# Antibody substitutions against a DUF4258 domain-containing protein

Target, a DUF4258 domain-containing protein: MKIKYTTHAEERISCRFIKKEWVRKAINNPDKTIDVKNGKKQAIKKINSDKISVIYAEENNEIVVVTVYWGE

Starting antibody Fv, numbered sequentially along each chain: VH: QVQLVQSGAEVKKPGASVKVSCKASGYTFTEQGMHWVRQAPGQGLEWMGRINPKNGDTKYAPRLQDRVTMTRDTSTSTVYMELSSLRSEDTAVYYCARLNYKNLSLDYWGQGTTVTVSS VL: DVVMTQSPLSLPVTLGQPASISCKSSQSLTYAGVPTELNWFQQRPGQSPRRLIYEASNRDSGVPDRFSGSGSGTDFTLKISRVEAEDVGVYYCMQNLQLPYTFGQGTRLEIK

All structures and binding outcomes here come from computed predictions of the interface, and none has been tested experimentally.

## The heavy-chain loops

Problem: Round 1 makes the substitution H:K102W in CDR-H3 (H: and L: mark the antibody's heavy and light chains, and target residues have no prefix). How does the design fare?

Solution: It takes a large predicted loss. The lysine forms a salt bridge with D50 and rests against W70, whereas the tryptophan variant cannot be placed reliably on the target. Lost charge, added bulk or both may be responsible. The starting design remains the parent sequence, the best so far, on which the next round builds.

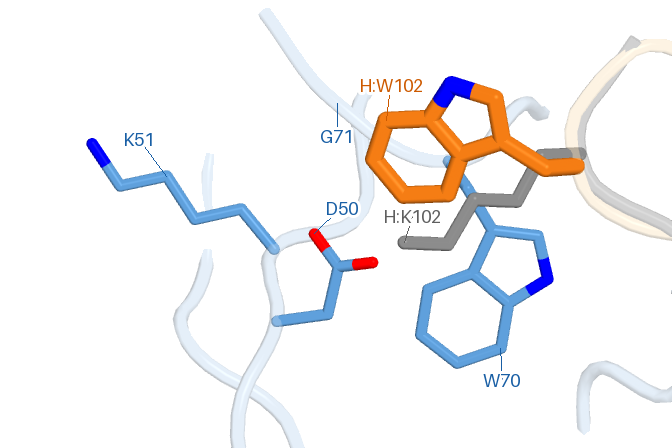
H:K102W overlaid on the parent sequence's pose near D50, K51, W70 and G71, with the old side chain gray, the new one orange and target residues blue. Here and below, any dashes link polar atoms that lie close in one sampled model; the text counts only contacts that most of the models share.

Problem: Round 2 shortens an amide in CDR-H1 with H:Q32N. What follows?

Solution: The prediction holds level. Either side chain only grazes F17. Elsewhere L:Y31 settles against T67 and L:V34 against Y69, without evident benefit, so the substitution is dropped.

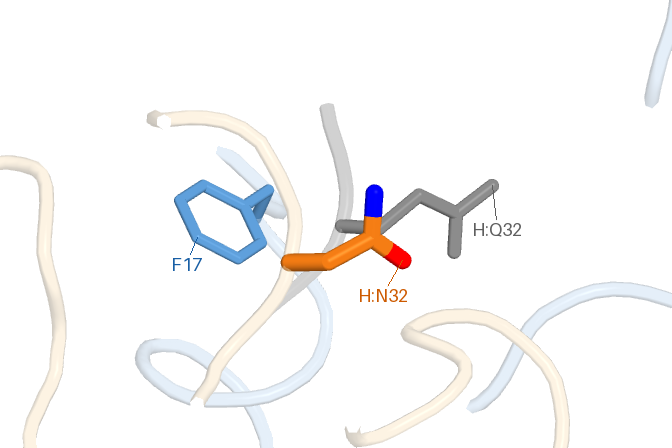
H:Q32N beside target F17.

Problem: What does H:T30I, also in CDR-H1, do in round 3?

Solution: Predicted binding hardly moves, and the parent sequence stands. Both residues have minimal contact with F17, probably too little for added hydrophobicity to matter.

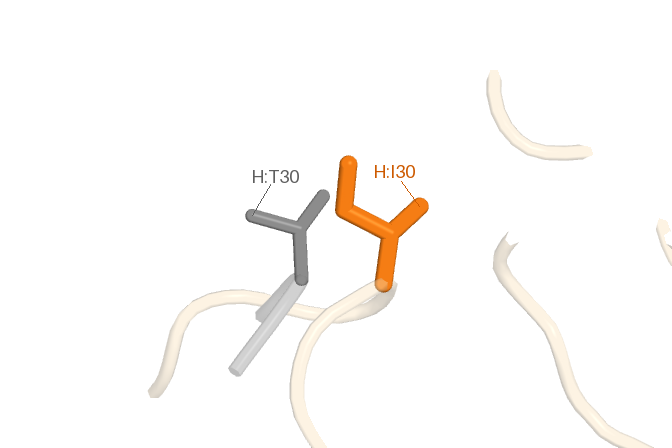
H:T30I, with no target residue near enough to draw.

Problem: Round 4 adds a methyl group to CDR-H1 through H:G33A. What is the effect?

Solution: There is no appreciable predicted change. Alanine, like glycine, merely brushes F17, and it is not kept.

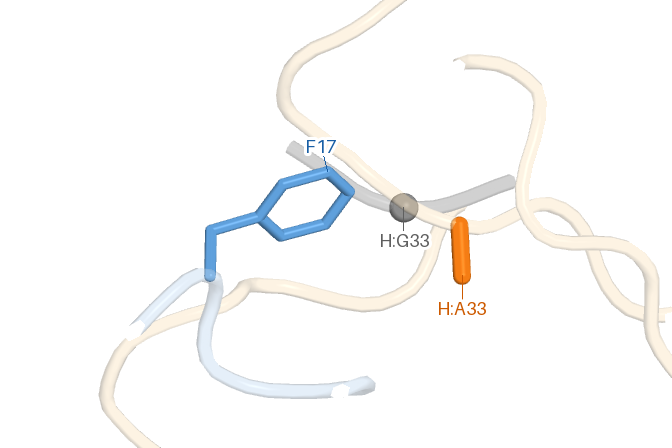
H:G33A near target F17.

## Around target R12 and R16

Problem: Round 5 shortens an acidic side chain in CDR-L1 with L:E37D. How does it compare?

Solution: This is a predicted gain, and L:E37D enters the parent sequence. Both acids form a salt bridge with R12 on a target helix, and L:V34 now packs against Y69. The shorter acid may let the loop sit better, though the same Y69 contact brings no benefit in round 2.

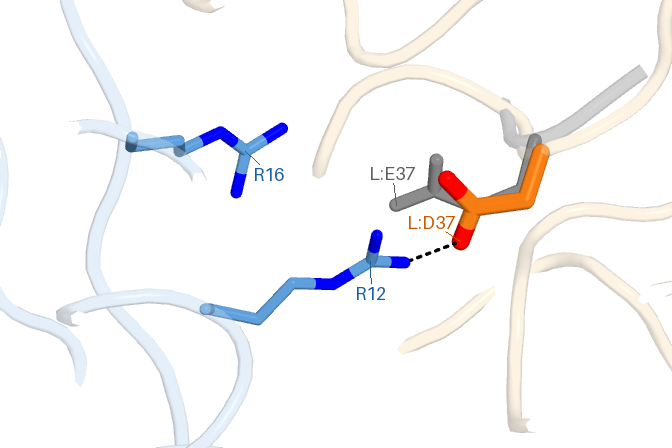
L:E37D with target R12 and R16.

Problem: In round 6, CDR-L3 receives L:N96T. What happens?

Solution: A large predicted gain results, and the substitution is carried forward. The backbone hydrogen bond to R12 persists, so the contact changes lie elsewhere. H:K102 adds a backbone hydrogen bond to R16, L:D37 adds a salt bridge to it, and H:Y101 stops packing against F17. The β-branched threonine may steady its loop in a way that helps both chains close around R16.

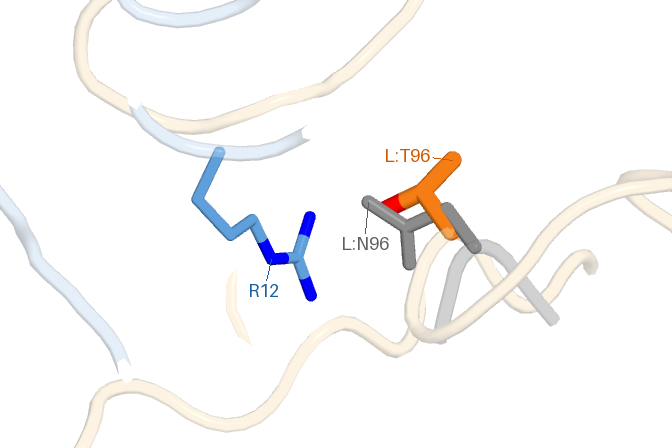
L:N96T next to target R12.

Problem: Round 7 pairs H:L104Y in CDR-H3 with L:D37E in CDR-L1. What is the result?

Solution: Together they bring a large predicted loss, and neither is kept. Tyrosine retains leucine's packing against R12, C15 and R16 and adds a hydrogen bond to R12. Glutamate still bridges both arginines, and H:Y101 regains F17. These contacts do not explain the loss. Two larger side chains may crowd the arginines, but their effects cannot be separated.

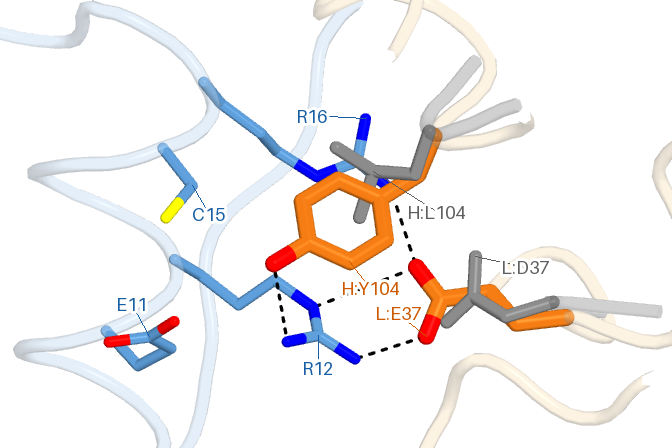
H:L104Y and L:D37E with target E11, R12, C15 and R16.

## Near target F17 and W70

Problem: Round 8 enlarges an aromatic ring in CDR-H3 with H:Y101W. How does the design respond?

Solution: It shows a predicted loss, so tyrosine stays. Tyrosine lies against both R16 and W70, while tryptophan keeps only W70, which suggests that contact with R16 matters here.

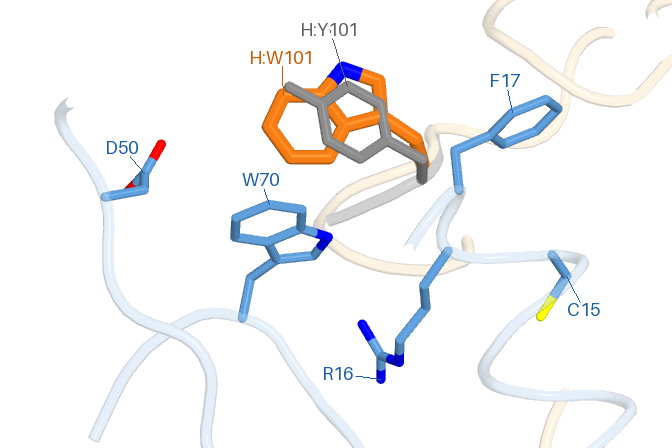
H:Y101W among target C15, R16, F17, D50 and W70.

Problem: What comes of combining H:Y101E with L:G33H, in CDR-L1, in round 9?

Solution: The pair is predicted to be neutral and is not adopted. Glutamate gives up W70 but still packs against R16 and adds a backbone hydrogen bond to it. Histidine loses glycine's backbone hydrogen bond to Y69, only skimming that residue and V36, and L:A32 leaves K37. Opposing effects may cancel.

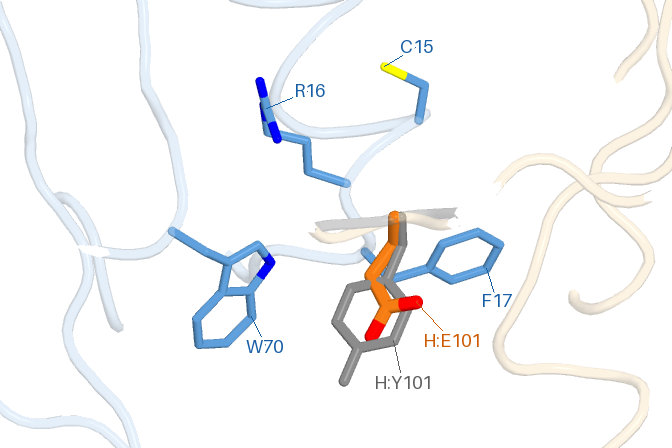
H:Y101E with target C15, R16, F17 and W70.

Problem: Round 10 exchanges basic residues in CDR-H2 with H:K54R. What is the outcome?

Solution: Predicted binding stays much the same, and lysine remains. Arginine rests against F17, which lysine scarcely reaches, but the extra contact appears to count for little.

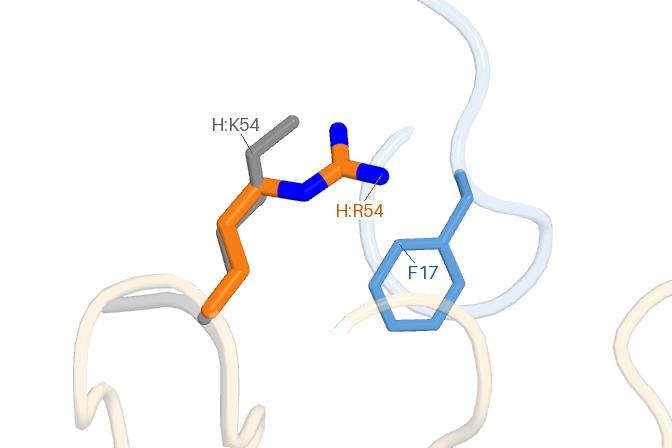
H:K54R beside target F17.

Problem: Round 11 puts a neutral amide into CDR-H3 with H:K102Q. How does it fare?

Solution: The predicted loss is large, and the parent sequence stands. Lysine engages R16, D50 and W70, while the glutamine variant has no dependable binding arrangement. Since glutamine is near lysine in size, the missing positive charge is the likeliest cause both here and in round 1.

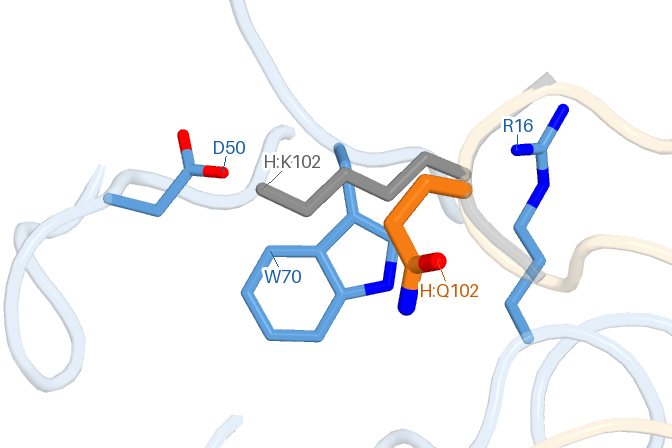
H:K102Q overlaid on the parent sequence's pose, with target R16, D50 and W70.

## The CDR-L1 and CDR-H1 edges

Problem: Round 12 alters CDR-L1 with L:Y31A and L:G33S. What do they do?

Solution: They yield neither a predicted gain nor a loss, and are set aside. Alanine gives up tyrosine's packing against K40 and finds no lasting partner, while serine preserves the backbone hydrogen bond to Y69. The K40 contact seems dispensable, unless serine compensates.

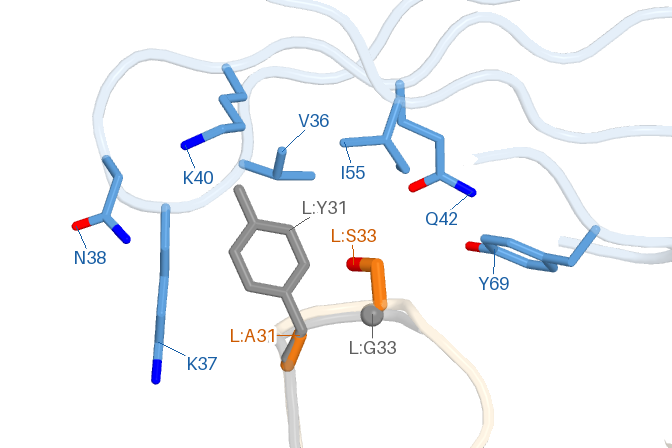
L:Y31A and L:G33S with target residues including K37, K40, Q42 and Y69.

Problem: How does H:T30L in CDR-H1 perform in round 13?

Solution: The prediction is essentially unchanged, so threonine stays. Leucine likewise sits at the fringe of F17, and a new hydrogen bond from L:Y31 to K40 brings no evident advantage.

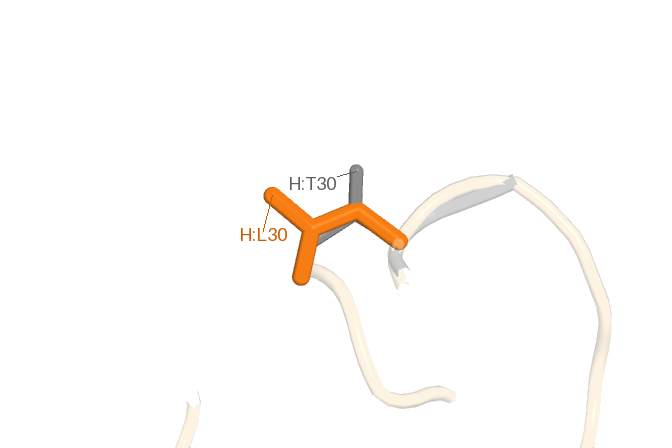
H:T30L, with no target residue within drawing range.

## CDR-H3 and the light-chain loops

Problem: Round 14 tries H:K102R in CDR-H3. What happens?

Solution: The variant is predicted to match the parent sequence and does not replace it. Arginine preserves the D50 salt bridge, the W70 packing and the backbone hydrogen bond to R16, while H:Y101 adds its own backbone bond to R16. This supports the inference that H:102 needs a long, positive side chain.

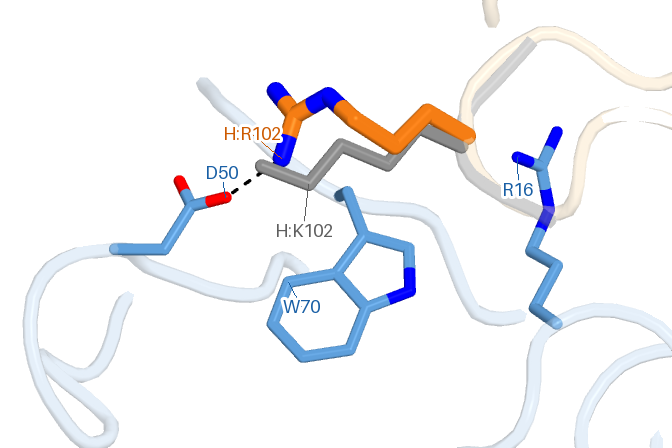
H:K102R with target R16, D50 and W70.

Problem: Round 15 introduces an acid into CDR-H3 through H:L104D. What is the effect?

Solution: A large predicted loss follows, and leucine is retained. Aspartate forms salt bridges with R12 and R16 but, of leucine's packing against R12, C15 and R16, keeps only the last. H:K102 also loses its backbone bond to R16, though H:Y101 regains F17. Taken with round 7, this suggests that a medium-sized nonpolar group suits the spot better than added polar bonds.

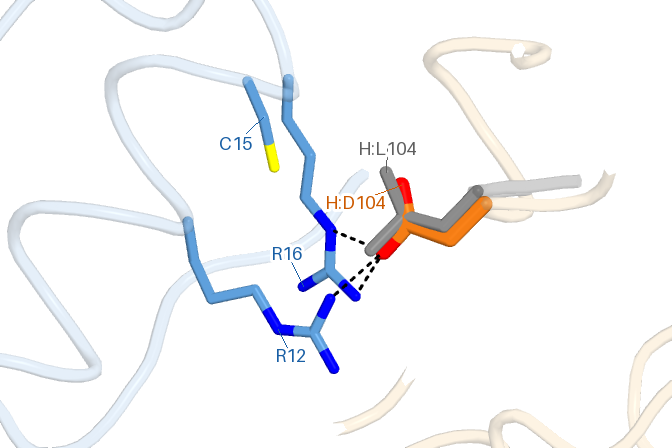
H:L104D with target R12, C15 and R16.

Problem: Round 16 joins L:Y31F in CDR-L1 to L:L97H in CDR-L3. How do they compare?

Solution: Predicted binding is about even, and neither is kept. The ring at L:31 trades K40 for V66 and T67, and H:Y101 gains a backbone hydrogen bond to R16. Histidine retains leucine's backbone hydrogen bond to R12, which plausibly depends little on the side chain.

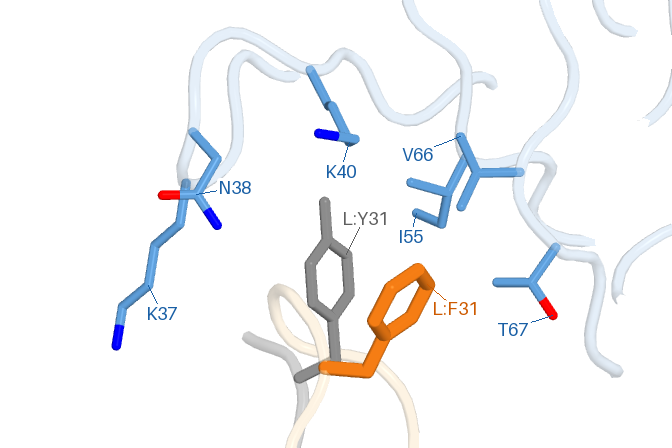
L:Y31F with target residues including K40, V66 and T67.

Problem: Round 17 combines H:Y101P in CDR-H3 with L:G33N in CDR-L1. What results?

Solution: The pair delivers a predicted gain and joins the parent sequence. Proline leaves W70, keeps packing against R16 and adds a backbone hydrogen bond to it. Asparagine preserves the backbone bond to Y69 and adds a hydrogen bond to Q42 on a target strand, while L:A32 loses K37. A stiffer CDR-H3 or the new polar contact could help, but neither substitution is tested alone.

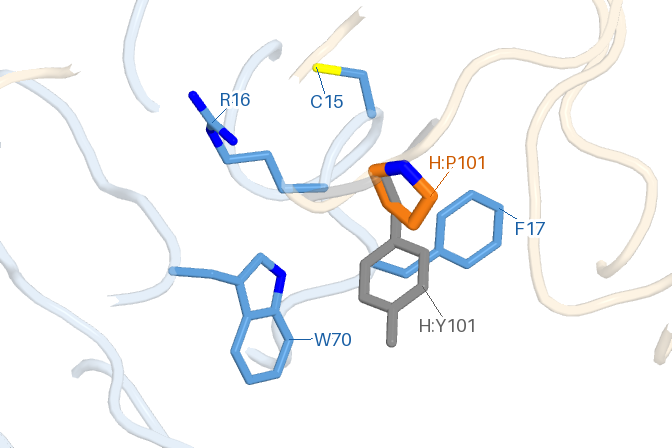
H:Y101P among target C15, R16, F17 and W70.

Problem: Round 18 places an aromatic ring in CDR-L1 with L:N33F. What follows?

Solution: The prediction barely shifts, and asparagine stays. Phenylalanine loses the Q42 hydrogen bond but keeps the backbone bond to Y69, so the Q42 bond is probably not essential to the previous gain.

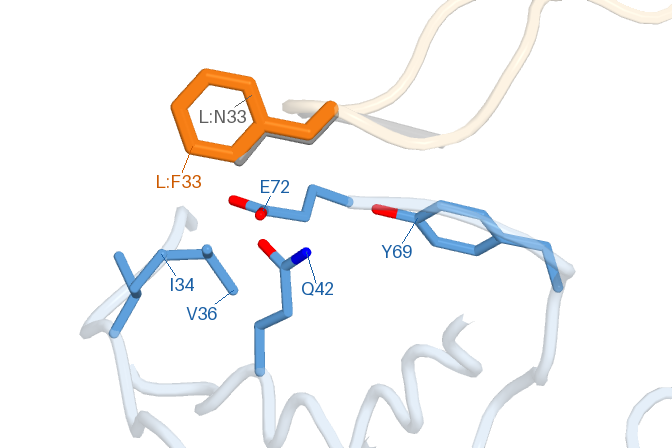
L:N33F with target I34, V36, Q42, Y69 and E72.

## The whole interface

The best design of the series comes from round 17. It carries H:Y101P, L:G33N, L:E37D and L:N96T, and shows a large predicted gain over the start, with a confidently modelled interface.

Its sequence: VH: QVQLVQSGAEVKKPGASVKVSCKASGYTFTEQGMHWVRQAPGQGLEWMGRINPKNGDTKYAPRLQDRVTMTRDTSTSTVYMELSSLRSEDTAVYYCARLNPKNLSLDYWGQGTTVTVSS VL: DVVMTQSPLSLPVTLGQPASISCKSSQSLTYANVPTDLNWFQQRPGQSPRRLIYEASNRDSGVPDRFSGSGSGTDFTLKISRVEAEDVGVYYCMQTLQLPYTFGQGTRLEIK

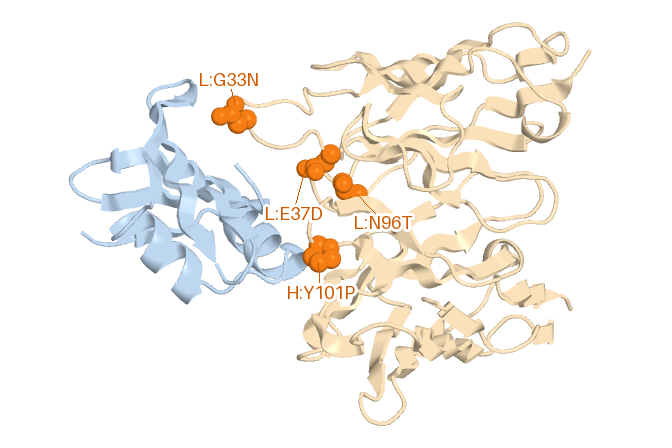
The final complex, with the target pale blue, the binder pale orange and side chains that differ from the start as orange spheres.

The predictions favor a binder that surrounds target R12 and R16. That means a short acid at L:37 bridging both, leucine at H:104 packing against them and C15, and backbone hydrogen bonds to R12 from L:96 and L:97, with threonine preferred over asparagine at L:96. They also favor lysine or arginine at H:102, facing D50 and W70. Proline at H:101 against R16 does well alongside an L:33 residue that keeps its backbone bond to Y69. H:R50 pairs with E11, H:N52 meets F17, and L:V34 and L:P35 cover Y69, although these positions are never varied.

The predictions disfavor removing the charge at H:102, putting an acid or tryptophan at H:104 or H:101 respectively, and enlarging H:104 and L:37 together. Substitutions in CDR-H1 or at H:54, on the F17 rim, offer little predicted benefit.